Side-chain swaps in a minibinder against a CesT family chaperone

The starting design is a 92-residue minibinder that lays its first strand alongside a strand of its target, a CesT family type III secretion chaperone from Desulfovibrionales. All structures here are computed, and every verdict on binding comes from a prediction about the interface, not a measurement.

Target sequence: MSTIEKIIEEFGERTGIAGFALDADGTCVLSFDDIVVNLELVRDKARLYAFTVITLMPDDDVQAMALCRYALEQNLSLAISGAGILGLSQQHGLLFANAIGTEQLDLTAFEAFLETHVNVSEGLRQATQAIGAETPATDAAILQGMALRV

Starting binder sequence: SRNIYAILRDAEGGVYFALVKGNVRLSLDSDGNLLPPGGPDPDSPYADAADYADLTDEELREAFDEMVERVPERLRERARASFERFLEERRQ

The predicted pose of the binder on its target:
């Protein structure tokens, strides 16, 4: 019996998404408005990871440097609060990631984890738009193609 | 309050797309055809709620317009045709 699979099923039932489940690789993709959340279960770590592409990397060097400075400054604040980390993906741009332990996880904690992830992502996206960074598209082909495993 | 968009797999492994907006639940199969309430799962608790009589055409269209922007471009023409057929059929 897997509590995370049951939690995800219960989330789907509460929200009205019939058949919501992790795929064979332990992943699923949701979009809350324009915020795409990629979920990945890492069973041997007993952790559920969430990650979102905040912005594409600008081609302009000045804008790219400003984005990286902003990301480093935010990482200090995120580390102090424990809300997550910002990182770069050569393929995708600036990413925000967080994780939650799956042992003793319940639906309330899972929903709070998602809500926090989405709220932080929205704030990061809004702030990086002021730097001139572009946001990724949210269409289904991009949702299916956003795998960050190295 | 946020809209939820999901990419899902049915029991046969086929991909379908779901939107949740307020009381509106819409689903498209992998060919872009609008699914009945409950999506591809006839045993879903939403399958018996096939009557959307309390939802207006305007509410359904507003939700569909948001959904269609998130589906693959190749499916959008079929999805729009399927949606208009759905609206015509529910008026009859």
């Amino acid at each position: 019996m897997s509590t995370i699979e049951k939690i995800i099923e219960e989330f789907g039932e509460r929200t009205g998404i019939a058949g919501f489940a992790l795929d064979a690789d332990g992943t699923c993709v949701l979009s809350f408005d324009d915020i795409v959340v990629n979920l990945e279960l890492v069973r041997d770590k007993a952790r559920l990871y969430a990650f979102t592409v905040i912005t594409l990397m600008p081609d302009d060097d000045v804008q790219a440097m400003a984005l990286c400075r902003y990301a480093l400054e935010q990482n200090l604040s995120l580390a102090i609060s424990g809300a997550g980390i910002l990182g770069l993906s050569q393929q995708h741009g600036l990413l925000f990631a967080n994780a939650i332990g799956t042992e003793q996880l319940d639906l309330t904690a899972f929903e709070a984890f998602l809500e926090t992830h989405v709220n932080v992502s929205e704030g990061l996206r809004q702030a990086t738009q002021a730097i001139g960074a572009e946001t990724p598209a949210t269409d289904a082909a991009i949702l299916q193609g956003m795998a960050l495993r190295v | 309050s946020r809209n939820i968009y999901a990419i899902l797999r049915d029991a046969e492994g086929g991909v379908y797309f779901a939107l949740v907006k307020g009381n509106v639940r819409l689903s498209l199969d992998s060919d872009g055809n609008l699914l009945p309430p409950g999506g591809p799962d006839p045993d879903s608790p939403y399958a018996d709620a096939a009557d959307y009589a309390d939802l207006t055409d305007e509410e359904l269209r507003e939700a569909f317009d948001e959904m269609v922007e998130r589906v693959p471009e190749r499916l959008r023409e079929r999805a729009r045709a399927s949606f208009e057929r759905f609206l015509e059929e529910r008026r009859q």

Binder Asn3 and Tyr5 pair their backbones with target Asp33 and Ser31, while binder Ile4 and Leu8 cover a largely nonpolar target patch of Thr15, Ile17, Phe20 and Phe32. Binder Arg2 and Arg70 form salt bridges with target Glu122 and Asp34, respectively. Each mutant alters the binder and is built from, and compared with, the best design so far.

1. Problem: What does Pro72Val, in a binder loop, do to the design? Solution: It ranks far lower and is discarded. Pro72 has no lasting contact with the target, yet the mutant cannot be placed reliably. Contacts do not explain this; proline's rigid ring may help shape the loop.

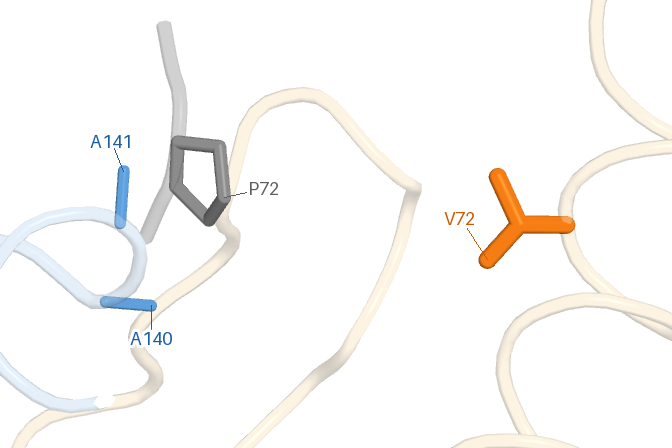
Pro72Val overlaid on the earlier design's pose near target Ala140 and Ala141, with the old side chain gray, the new one orange and target residues blue. These views use one predicted model apiece and draw its polar contacts as dashes; some don't hold up in repeat predictions, and the text doesn't count them.

2. Problem: How does Arg70Gln, in the binder's first helix, fare? Solution: The swap is predicted to be damaging, so arginine stays. Neutral glutamine still rests against target Thr138 but loses the salt bridge to target Asp34. A new bridge from binder Arg9 to target Asp23 apparently does not compensate.

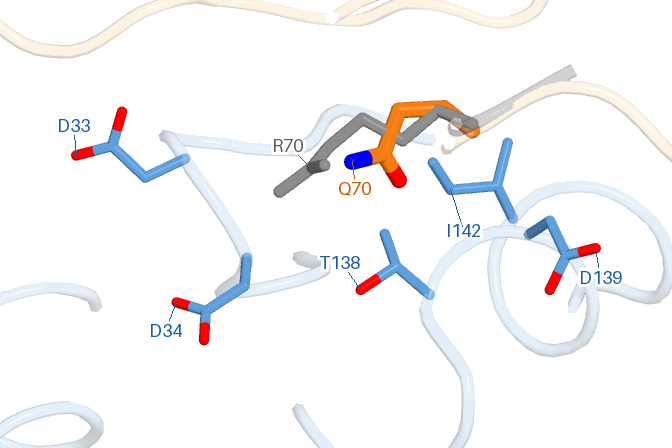
Arg70Gln beside target Asp33, Asp34 and Thr138.

3. Problem: What follows from pairing Ser27Arg in the third strand with Tyr46Arg in a loop? Solution: This mutant ranks higher, and both swaps carry forward. Neither arginine engages the target steadily. Binder Tyr46's contacts with target Glu13 and Gly16 disappear, as does binder Arg25's hydrogen bond to target Thr15, while binder Val20 gains packing against target Gly16. These changes do not readily explain the gain, and neither swap can be credited alone.

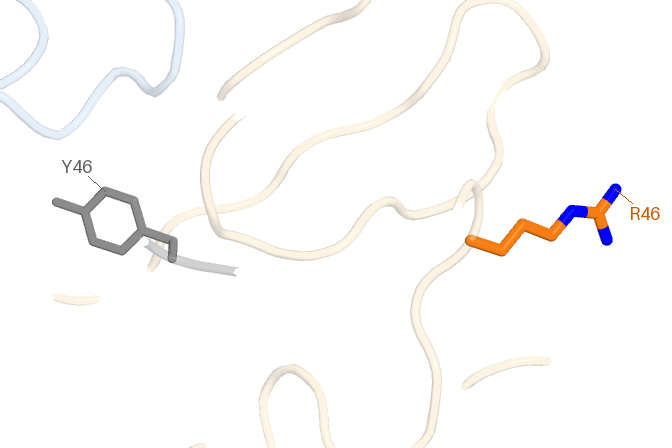
Tyr46Arg, with the old binder overlaid on the new pose and no target residue near enough to draw.

4. Problem: Where does Leu8Ala, in the first strand, rank? Solution: It ranks lower, and leucine is retained. Leucine lies against target Ile17 and Phe20, whereas alanine only grazes that loop. Binder Ala6 picks up target Ile17, but binder Val20 loses target Gly16. The nonpolar patch probably needs a longer side chain to bury it.

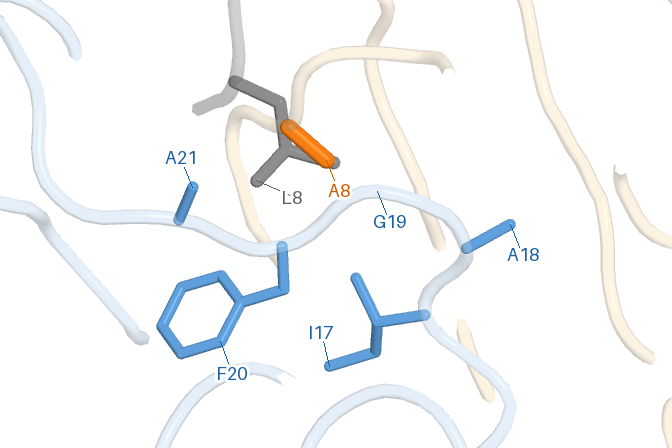
Leu8Ala beside the target stretch from Ile17 to Ala21.

5. Problem: What is the effect of Val20His in the second strand? Solution: It is predicted to be severely damaging and is dropped. Valine sits against target Gly16 and Ile17; histidine instead leans on target Thr15 and hydrogen bonds to its backbone. A compact nonpolar group seems to suit this loop better than a larger polar ring, even one that adds a hydrogen bond.

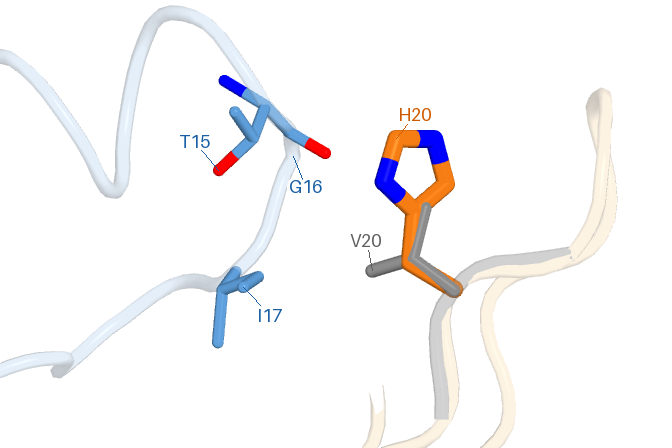
Val20His with target Thr15, Gly16 and Ile17.

6. Problem: How does the design respond to Tyr5Met in the first strand? Solution: The swap is predicted to be advantageous and is kept. Backbone pairing with target Ser31 survives, although tyrosine's packing there is lost. Binder Ala6 now meets target Ile17 and Phe20, and binder Ile7 meets target Val29. The benefit may come from how the strand settles, more than from methionine itself.

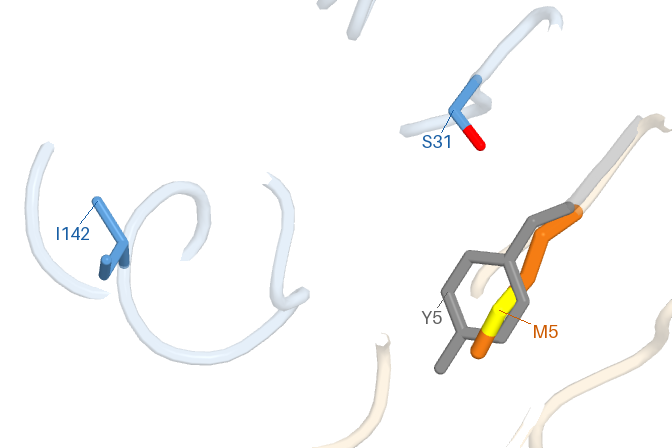
Tyr5Met near target Ser31 and Ile142.

7. Problem: What happens when Leu8Met in the first strand, Phe17Tyr and Leu19Phe in the second, and Arg70Lys in the helix come together? Solution: The mutant ranks higher and becomes the best design so far. Binder Met8 keeps target Ile17 and Phe20 and adds Gly19. Binder Lys70 preserves the bridge to target Asp34 and adds a hydrogen bond to the backbone of target Asp33, while binder Arg9 comes against target Asp23. Positions 17 and 19 of the binder make no persistent contact before or after. The added contacts may help, but no swap is isolated.

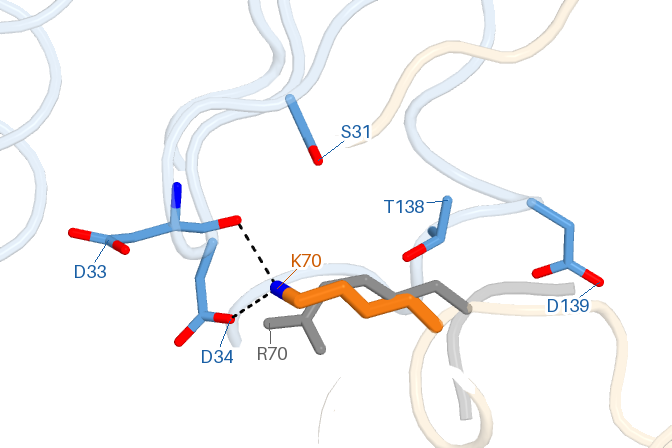
Arg70Lys among target Ser31, Asp33, Asp34 and Thr138.

8. Problem: How do Met8Thr, Tyr16Asn, Val20His and Arg25Gln, spread over the first three strands, perform together? Solution: They rank lower, and none is kept. Binder Thr8 only brushes target Phe20, giving up methionine's broader packing, and binder Gln25 scarcely reaches target Gly16, where arginine rested. Binder His20 keeps contact with target Gly16 and hydrogen bonds to the target backbone there and at Thr15. Binder position 16 has no stable contact either way. Lost packing at position 8 is a plausible contributor, as with Leu8Ala, though the effects cannot be separated.

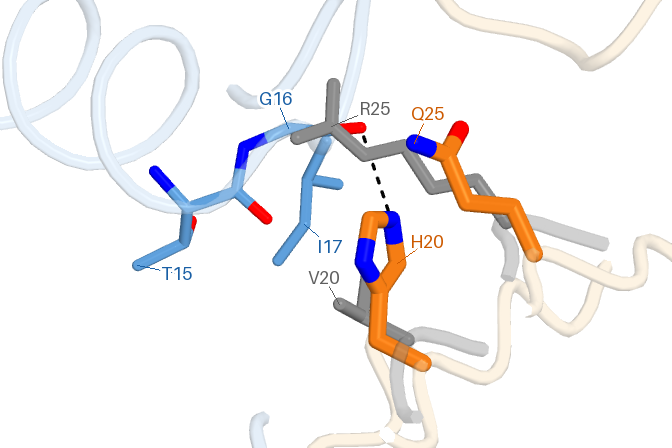
Val20His and Arg25Gln beside target Thr15, Gly16 and Ile17.

9. Problem: What comes of Arg2Gly, in the loop before the first strand? Solution: The prediction is that it is damaging, so arginine remains. Arginine lies across target Phe32, Asp33 and Val118, hydrogen bonds to target Asn119 and pairs with target Glu122. Glycine offers only a backbone hydrogen bond to target Asp33, and binder Lys70 also loses its salt bridge. This site appears to use both arginine's long stem and its charged tip.

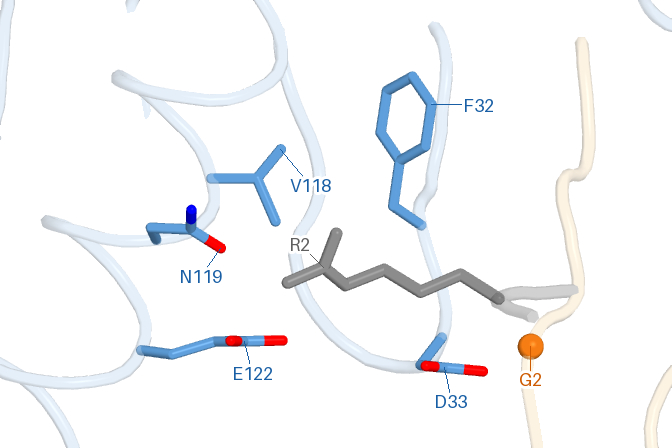
Arg2Gly with target Phe32, Asp33, Val118, Asn119 and Glu122.

10. Problem: Where do the strand swaps Ala6Val, Tyr16Phe and Arg25Trp, plus Lys70Phe in the helix, leave the design? Solution: It ranks far lower, and the set is rejected. Beforehand, binder Ala6 fits against target Ile17 and Phe20, binder Arg25 touches target Gly16, and binder Lys70 makes polar contacts with target Asp33 and Asp34. The mutant has no dependable pose, so crowding and lost polar contacts are only possible explanations.

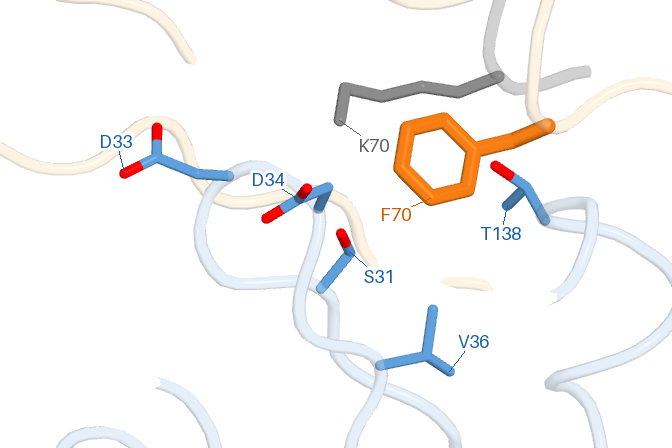
Lys70Phe near target Asp33, Asp34, Val36 and Thr138.

11. Problem: What does reversing a charge in the helix with Lys70Glu do? Solution: It is predicted to be tolerated, ranking about level, and lysine stays. Glutamate loses lysine's bonds to target Asp33 and Asp34 and sits against the like-charged Asp33. However, it hydrogen bonds to target Ser31 and, through its backbone, to target Thr138. Binder Pro72 also meets target Thr138 and Asp139, and binder Arg74 bridges to that aspartate, although binder Arg9 loses its packing against target Asp23. Gains and losses seem to cancel.

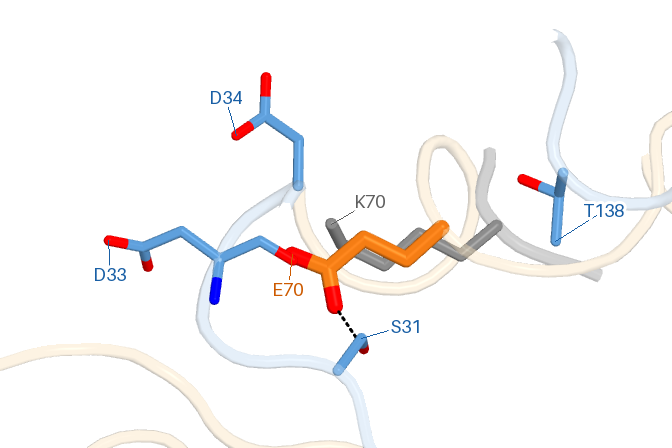
Lys70Glu with target Ser31, Asp33, Asp34 and Thr138.

12. Problem: How does Met5Trp, in the first strand, compare? Solution: Tryptophan ranks higher and carries forward. It maintains backbone pairing with target Ser31 and reaches target Thr138. Binder Ala6 adds target Leu30, and binder Arg27 hydrogen bonds to the backbone of target Gly16, though binder Ile7 loses target Ile142. The broad ring plausibly helps by covering surface that methionine leaves open.

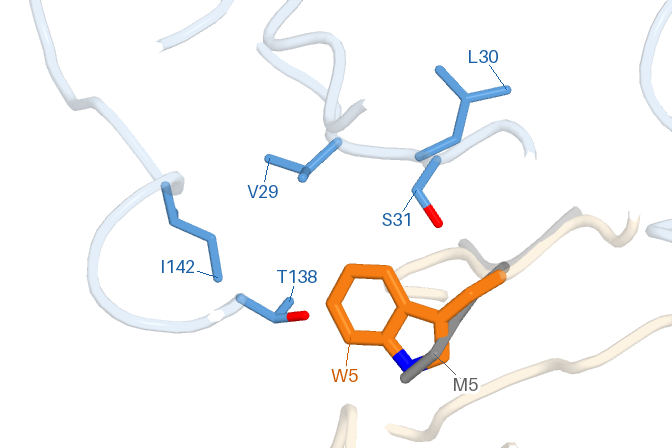
Met5Trp beside target Val29, Leu30, Ser31, Thr138 and Ile142.

13. Problem: What if Trp5Tyr restores the original residue at this position? Solution: The ranking is essentially unchanged, so the swap is predicted to be tolerated, but tryptophan is retained. Tyrosine keeps the contacts with target Ser31 and Thr138, while binder Ala6 loses target Leu30. Tyrosine ranks below methionine in the earlier background, where it lacks the Thr138 contact, so a ring's value here probably depends on the surrounding design.

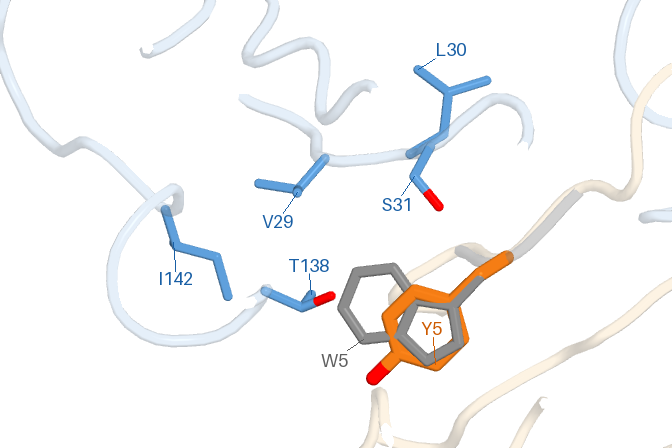
Trp5Tyr beside target Leu30, Ser31 and Thr138.

14. Problem: What results from Asn3Lys in the opening loop with Trp5Thr, Tyr16Ala and Arg25Gln in the strands? Solution: The combination is predicted to be highly damaging and is set aside. In the best design so far, binder Asn3 bonds to target Asp33, binder Trp5 meets target Ser31 and Thr138, binder Tyr16 skims target Ala18, and binder Arg25 rests on target Gly16. No trustworthy arrangement emerges for the mutant. Several supports may weaken at once, but no single swap can be blamed.

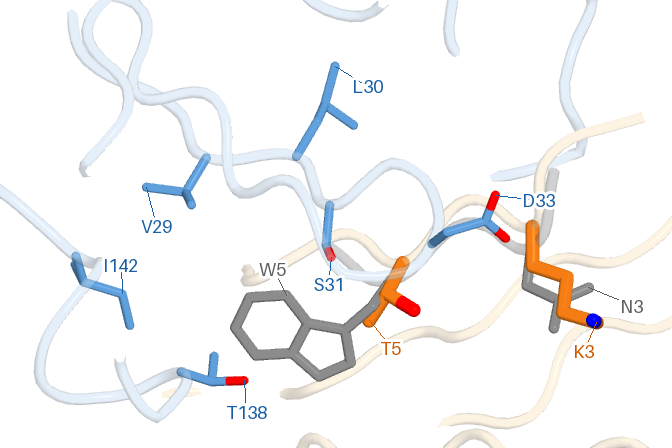
Trp5Thr and Asn3Lys near target Ser31, Asp33 and Thr138.

15. Problem: How does Arg2Gln in the opening loop fare alongside Ala6Leu, Ile7Ala and Arg9Met in the first strand? Solution: This mutant ranks far lower and is not adopted. The swaps remove the charges that pair with target Glu122 and Asp23, shorten the side chain lying on target Val29, and enlarge the one fitted against target Ile17, Phe20 and Leu30. The mutant's placement is too uncertain to reveal new contacts. Losing binder Arg2 may contribute, as Arg2Gly suggests.

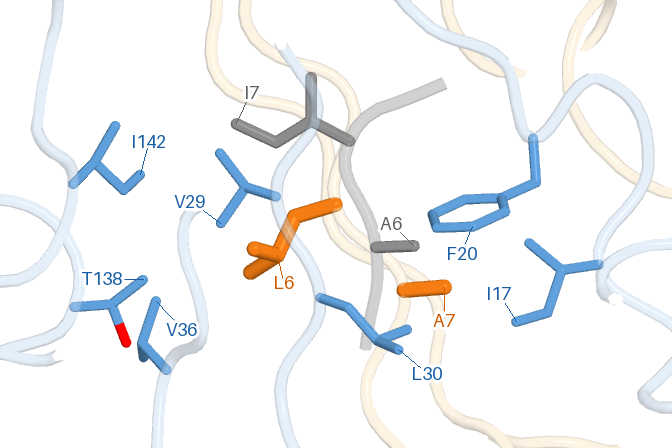
Ala6Leu and Ile7Ala among target Ile17, Phe20, Val29 and Leu30.

The best design overall is mutant 12, which ranks far higher than the start and has a confidently predicted interface. It differs from the start by Tyr5Trp, Leu8Met, Phe17Tyr, Leu19Phe, Ser27Arg, Tyr46Arg and Arg70Lys.

Final binder sequence: SRNIWAIMRDAEGGVYYAFVKGNVRLRLDSDGNLLPPGGPDPDSPRADAADYADLTDEELREAFDEMVEKVPERLRERARASFERFLEERRQ

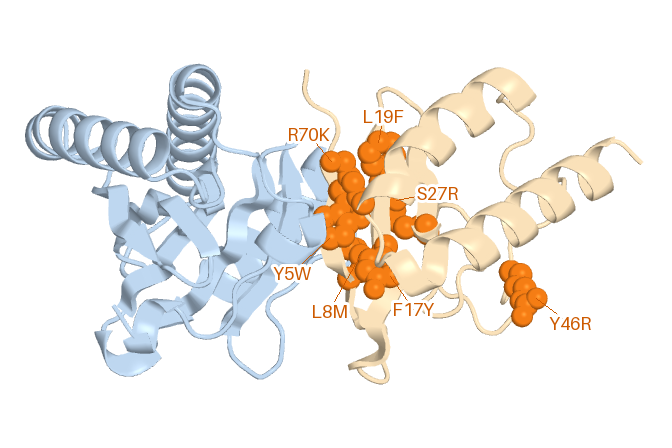
The whole final complex, with the target pale blue, the binder pale orange and side chains that differ from the start as orange spheres.

The predictions favor a binder whose backbone at positions 3, 5 and 7 pairs with target Asp33, Ser31 and Val29. Along that stretch, they favor arginine at position 2, reaching target Asn119 and Glu122, and an aromatic ring at 5 when it can meet target Thr138. The target's nonpolar patch around Ile17 and Phe20 is well served by binder Ile4, Ala6 and a long nonpolar residue, leucine or methionine, at 8.

At the edges, compact valine is preferred to histidine at binder position 20. Lysine or arginine at 70 pairs with target Asp34, although glutamate is tolerated when other contacts form. The predictions argue against stripping the side chains at binder positions 2 and 8, placing glutamine at 70, or exchanging binder Pro72 for valine.